TusB is a subunit of a sulfurtransferase complex in Gammaproteobacteria. The site addressed here combined one face of a helix with neighbouring strands and loops, and the binder was a 92-residue miniprotein.

Target sequence: MPALHLLANPEAARTCLLAASDGDAVLLIGDGVFARRIAGRSGIRFGVLKDDAASRGLEPMAGLEVLTYDGFVEWVANFAKTVTWR

Starting binder sequence: SKEKEKKKAIKELEDLAKQAKGPNKKFFKDTAKHVKKKGSVDLKDLLRIYKKNFAKHPEALSDFVQIIRKNKERSILAPLFAKLLIEIALQQ

A model of the two together, with the target as the first chain:
């Protein structure tokens, strides 16, 4: 069953990617937005919460879907489980 | 107008309560009661009301997410509910 990985700590990015399977998604939230360079693995959707990136002065990068709060709710609703990486 | 926004928020919360069951219904009703009494609601209020109604019923969260998703287009509270979900995820 596909999982949504909420990456809230950039230092957990490598472990998160090791745990992720094809069909999963990784969404950068909070301080996790500083891991924005991890995108680019085939089979996994990568996103960033717009307001968390903007509040930290970060420009969106290629390969990351930019999610509003509405988009966050859609992603949480559409995955079988959610795992938070703090 | 603040009175117009207050009435709209209460109406939305009461409509959401009609769609909800169990802890979710109580959450929306308690939030509506808070807005009636205080005039508004913020993230700190929502976290308090959430903990009161969901602490013993973590299984109700998935239904909460579905209700919020289905009602997002016309809800003035949708951004605040999304912020609540983010905070819940960060506090787990």
């Amino acid at each position: 069953m596909p999982a949504l990985h909420l990456l809230a700590n950039p230092e957990a990015a490598r472990t998160c990617l090791l745990a992720a399977s094809d069909g999963d998604a990784v969404l950068l939230i909070g301080d996790g937005v500083f891991a924005r360079r991890i995108a680019g693995r085939s089979g996994i959707r990568f996103g960033v919460l717009k307001d968390d990136a903007a509040s930290r002065g970060l420009e969106p990068m290629a390969g990351l879907e930019v999610l509003t709060y509405d988009g966050f709710v859609e992603w949480v609703a559409n995955f079988a489980k959610t795992v938070t990486w703090r | 107008s603040k009175e117009k926004e207050k009435k709209k928020a209460i109406k939305e919360l009461e409509d959401l309560a009609k769609q909800a069951k169990g802890p979710n219904k109580k959450f929306f009703k308690d939030t509506a009661k808070h807005v009636k009494k205080k005039g508004s609601v913020d993230l700190k209020d929502l976290l308090r009301i959430y903990k009161k109604n969901f602490a013993k019923h973590p299984e109700a969260l998935s239904d909460f997410v579905q209700i919020i998703r289905k009602n997002k287009e016309r809800s003035i509270l949708a951004p605040l509910f999304a912020k609540l979900l983010i905070e819940i995820a960060l506090q787990q």

All structures and binding effects were computed rather than measured. The target helix presented the aromatic Y69 and F72, the aliphatic V73, V76 and A77, and the acidic D70 and E74. In the starting design, which served as the first lead, binder helices 4 and 5 lay against this surface, while the binder's C-terminal end formed backbone hydrogen bonds with target T84 and R86.

## Variant 1: R69H

The R69H mutation replaced an arginine in binder helix 4 that rested against target E74 and A77 and formed a salt bridge with E74. As a result, predicted affinity was neither appreciably gained nor lost, and the starting design remained the lead. Histidine touched target V73, E74 and A77 without the salt bridge, and binder A89 lost its hydrogen bond to target T84. The charge pair appeared dispensable.

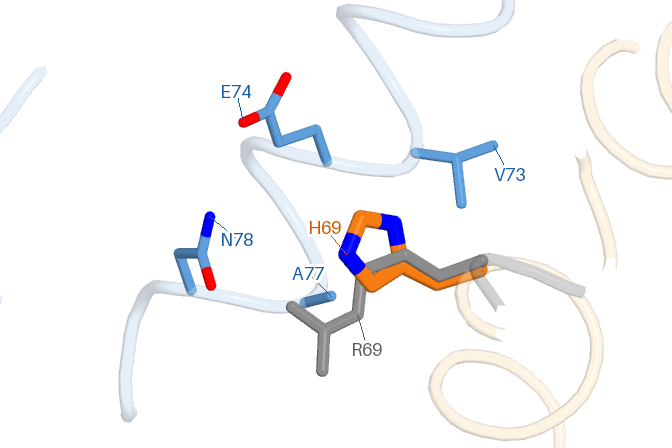
R69H beside target V73, E74, A77 and N78, with the old side chain in gray, the new one in orange and target residues in blue. Each close-up shows one of several predicted models, with close polar atoms joined by dashes; some don't hold up in repeat predictions, and the text doesn't count them.

## Variant 2: K83A

In helix 5, K83A shortened a lysine that lay against target Y69. The change greatly decreased the binder's predicted affinity and was discarded. The variant could not be placed reliably on the target, so its contacts were unknown. Lysine's methylene groups can cover an aromatic ring, and alanine may have been too short to do so.

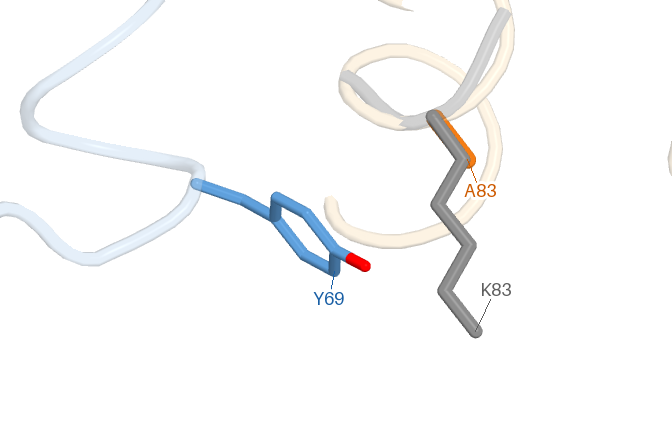
The K83A mutation next to target Y69.

## Variant 3: A89D

Near the end of helix 5, A89D put a carboxylate on a residue that made a backbone hydrogen bond with target T84. Given this mutation, the binder was expected to bind far worse, and alanine was retained. No dependable bound arrangement emerged. A plausible cause was the cost of stripping water from a charged group near nonpolar target residues such as L6.

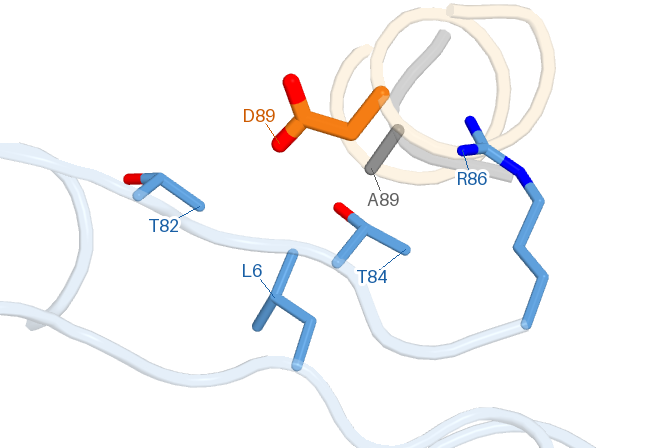
The A89D mutation with target L6, T82, T84 and R86.

## Variant 4: A78M

The A78M mutation lengthened a helix 5 residue that had no consistent contact with the target. Introducing it raised predicted affinity substantially, and the variant became the current lead. Methionine reached target V73. Binder R69 also gained contact with V73 and binder K72 with target E74, although binder L90 lost touch with target I29. The flexible, nonpolar side chain probably covered hydrophobic surface that alanine could not reach.

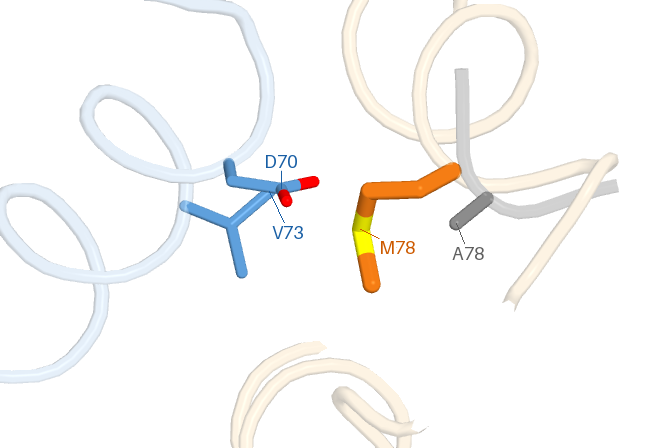
The A78M mutation with target D70 and V73.

## Variant 5: A82S

The A82S mutation added a hydroxyl to a helix 5 alanine that sat against target Y69. The outcome for modelled engagement of the target was a large loss, and the mutation was dropped. The binder's position became too uncertain to assign contacts. Since serine is only slightly larger than alanine, the likelier problem was polarity, with a hydroxyl left unsatisfied among aromatic and aliphatic side chains.

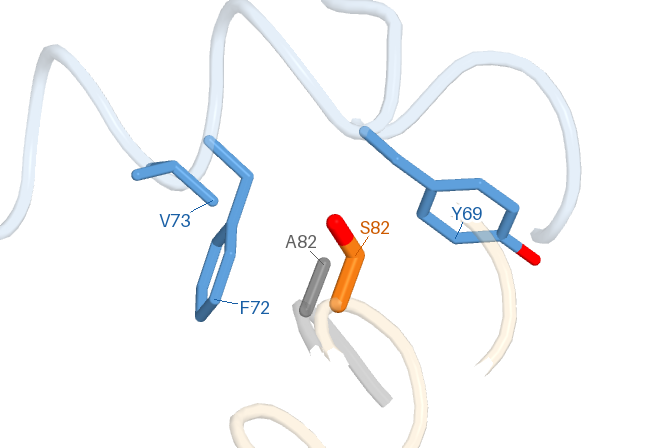
The A82S mutation with target Y69, F72 and V73.

## Variant 6: K8A

In binder helix 1, K8A removed a lysine that made no persistent contact with TusB. Compared with the current lead, the variant was predicted to bind better, and K8A was carried forward alongside A78M. The alanine made no persistent contact either, so the interface did not explain the gain. An indirect effect on helix stability or net charge was possible.

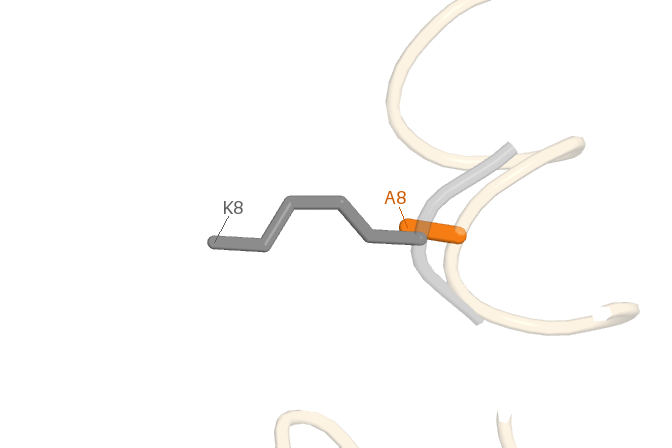
The K8A mutation, with no target residue near enough to be drawn.

## Variant 7: Q91F

At the end of helix 5, Q91F substituted an aromatic ring for a glutamine that only grazed target R86. As a result, much predicted affinity was lost, and glutamine was kept. Phenylalanine found no stable partner on the target. Binder L90 gained contacts with target T84 and R86, while binder Q92 lost its backbone hydrogen bond to R86. This suggested a shifted C-terminus, but did not clearly account for so large a loss.

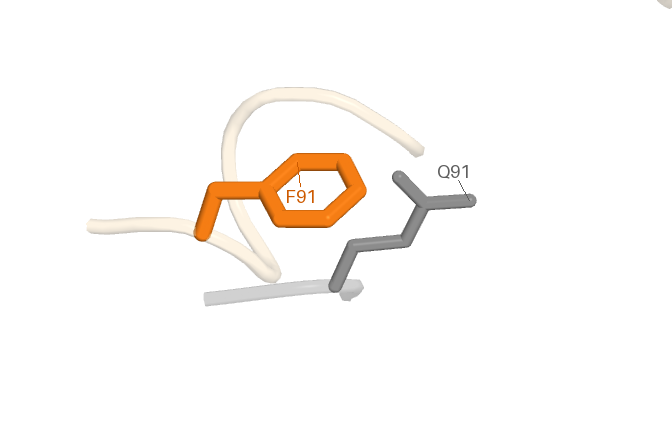
The Q91F mutation, with the old binder laid onto the new pose and no target residue near enough to be drawn.

## Variant 8: M78K

The M78K mutation placed a charge where the current lead's methionine touched target D70 and V73. This change sharply decreased the binder's computed affinity and was not adopted. Lysine reached the same residues, but binder K72 lost both its packing and its salt bridge with target E74. Length alone evidently did not suffice at position 78. Lysine formed no salt bridge with D70, and its charge probably suited the surface around V73 poorly.

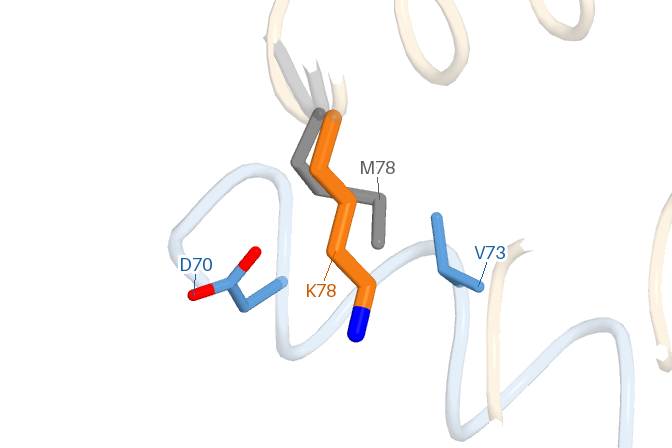
The M78K mutation with target D70 and V73.

## Variant 9: L90R

In helix 5, L90R replaced a leucine that formed a backbone hydrogen bond with target R86. With arginine there, the binder was predicted to bind far worse, so leucine stayed. The new residue only brushed R86, the hydrogen bond was gone, and binder P79 lost a contact with target Y69. Repulsion between the two arginines may have displaced this end of the helix.

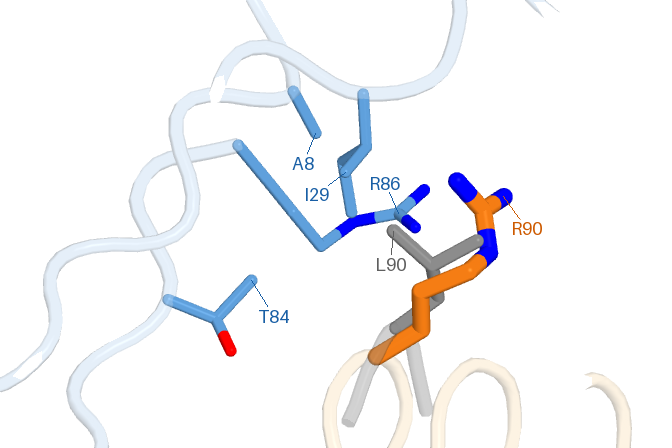
The L90R mutation with target A8, I29, T84 and R86.

## Variant 10: M78F

The M78F mutation exchanged the methionine lying against target D70 and V73 for a rigid aromatic residue. Introducing it lowered predicted affinity, and methionine was retained. Phenylalanine kept both partners, and binder I86 and L90 gained contact with target L49 and I29, respectively. However, packing was lost between binder K72 and target E74, and between binder P79 and target Y69. The ring presumably offered suitable hydrophobicity in a less adaptable shape.

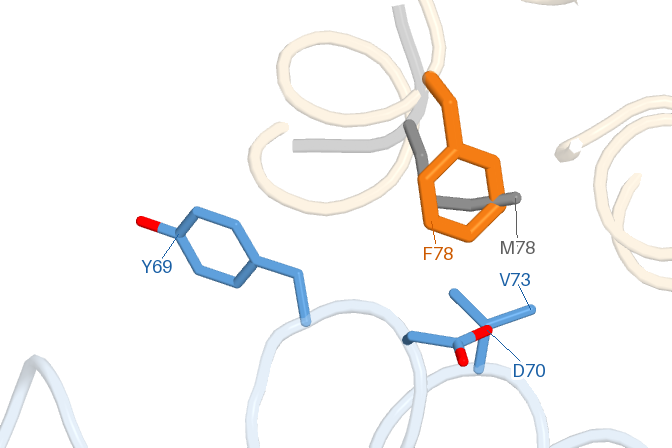
The M78F mutation with target Y69, D70 and V73.

## Variant 11: Q92N

The Q92N mutation shortened the binder's terminal residue, which lay beyond helix 5 and made a backbone hydrogen bond with target R86. The predicted outcome for binding was essentially no change, and the current lead stood. Asparagine preserved the bond, as might be expected of an interaction that depended little on side-chain length.

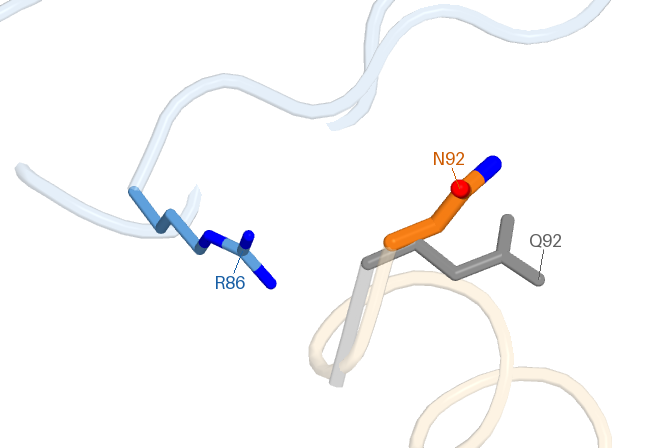
The Q92N mutation next to target R86.

## Variant 12: R69Q

The R69Q mutation neutralized the helix 4 arginine, which now touched target V73, E74 and A77 and still paired with E74. Set against the current lead, its modelled binding was judged about equivalent, and it was not carried forward. Glutamine stayed against E74 and A77 but gave up V73 and the salt bridge, and binder K72 lost its packing against E74. As with histidine, a positive charge seemed unnecessary here.

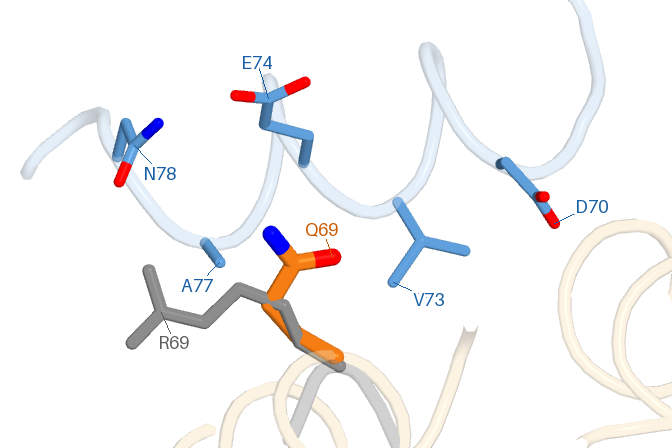
The R69Q mutation with target D70, V73, E74, A77 and N78.

## Variant 13: V65M

In helix 4, V65M lengthened a valine that nestled against target V76 and A77. Predicted affinity fell steeply as a result, and valine was kept. No trustworthy placement of the variant was obtained. Because both residues are nonpolar, shape was the more probable cause: valine may already have filled the space between the helices.

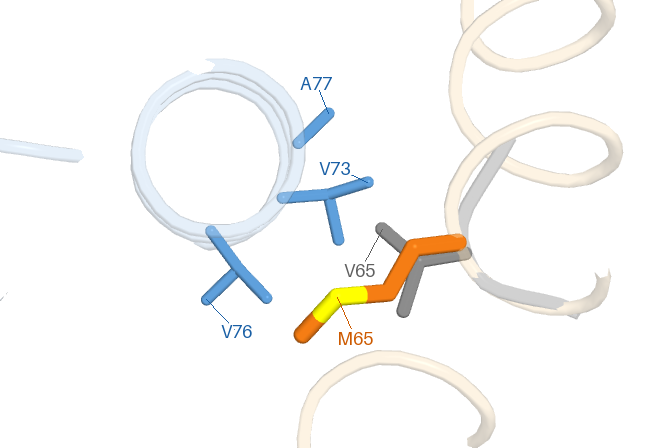
The V65M variant laid onto the earlier design's pose, with target V73, V76 and A77.

## Variant 14: A89L

The A89L mutation enlarged the helix 5 alanine whose only interaction was the backbone hydrogen bond with target T84. The change increased the binder's predicted affinity and joined A78M and K8A in the current lead. In place of that bond, leucine contacted target L6, V76 and T82. Binder L85 gained target V76 and binder L90 gained target I29 and T84, although binder Q92 lost its hydrogen bond to target R86. Leucine appeared to fill a largely nonpolar recess between the target's helix and strands, which would also explain the result with aspartate.

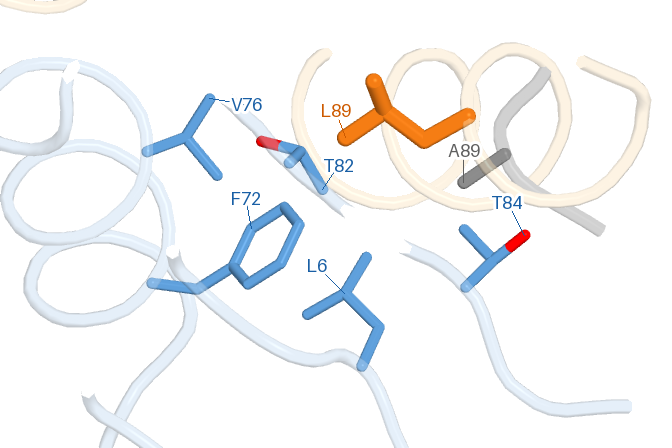
The A89L mutation with target L6, F72, V76, T82 and T84.

## Variant 15: L89W

The L89W mutation put an indole where leucine had met target L6, V76 and T82. Given tryptophan, the binder was expected to bind worse, and leucine remained. The ring kept those partners and added target F72, which binder A82 also reached. However, binder L85 lost target V76, and binder L90 lost target I29 and T84. The extra bulk probably held neighbouring residues away from the surface.

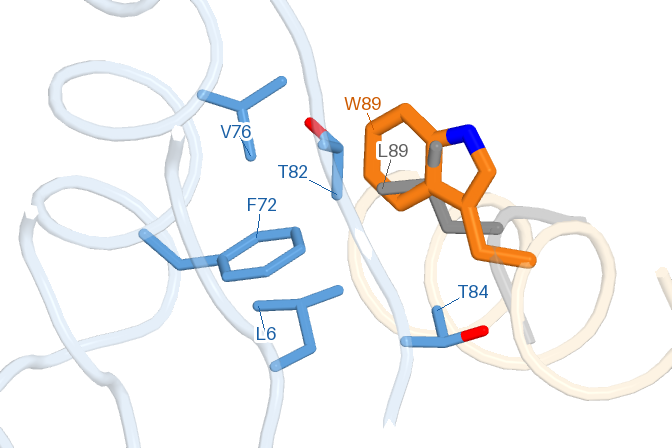
The L89W mutation with target L6, F72, V76, T82 and T84.

## Variant 16: A82P

The A82P mutation introduced proline at the helix 5 alanine facing target Y69. The outcome for computed engagement was no appreciable change, and the current lead was kept. Proline touched target Y69 and V73, and binder I86 gained Y69. Meanwhile binder P79 lost Y69, and binder K72 lost its packing and salt bridge with target E74. Although proline often disturbs helices, its compact, nonpolar ring apparently suited this position better than serine's hydroxyl.

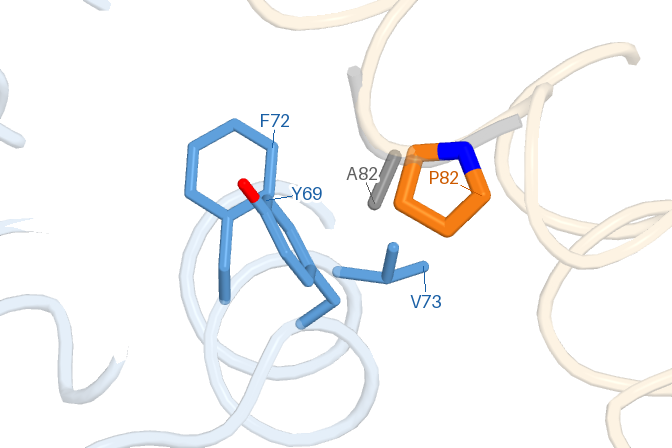
The A82P mutation with target Y69, F72 and V73.

## The resulting design and the preferences of the site

The best design was variant 14, which carried K8A, A78M and A89L. It was predicted to bind far better than the starting design, and its interface was modelled with confidence.

Final binder sequence: SKEKEKKAAIKELEDLAKQAKGPNKKFFKDTAKHVKKKGSVDLKDLLRIYKKNFAKHPEALSDFVQIIRKNKERSILMPLFAKLLIEILLQQ

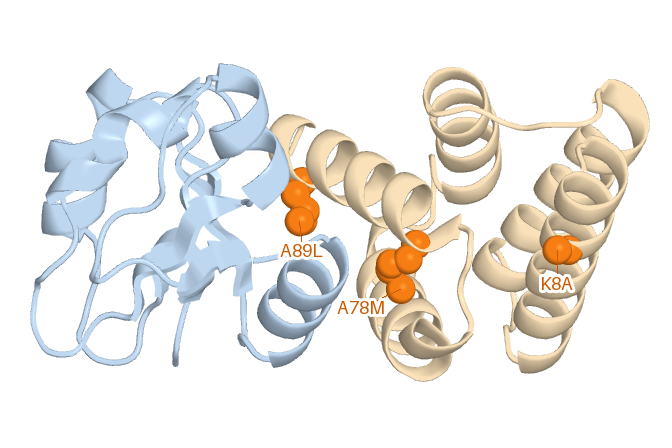
The whole final complex, with the target in pale blue, the binder in pale orange and side chains that differ from the start as orange spheres.

The predictions favored a closely fitted, mostly nonpolar face on binder helices 4 and 5. From helix 4, V65 and I68 covered target V73, V76 and A77. From helix 5, M78 met target V73, while P79, A82 and K83 surrounded target Y69, and L85 and I86 lay against target F72. Binder L89 and L90 extended the interface onto the target's strands and loops.

The gains at the interface came from replacing alanines with medium-sized hydrophobic residues, methionine at binder position 78 and leucine at 89. At both, an aromatic residue fared worse than these, and a charged one brought a large predicted loss. Elsewhere in the binder, the predictions favored valine over methionine at 65, a compact nonpolar residue over serine at 82, and lysine over alanine at 83. They disfavored arginine at 90 and phenylalanine at 91, and preferred alanine to lysine at 8 for reasons the contacts did not reveal.

Individual polar interactions seemed to matter less, since either salt bridge to target E74, or the terminal hydrogen bond to target R86, could disappear without a net predicted penalty. Overall, the predictions favored covering the nonpolar surface of TusB with side chains of matching size, while keeping new charges, hydroxyls and excess bulk out of the closely packed positions.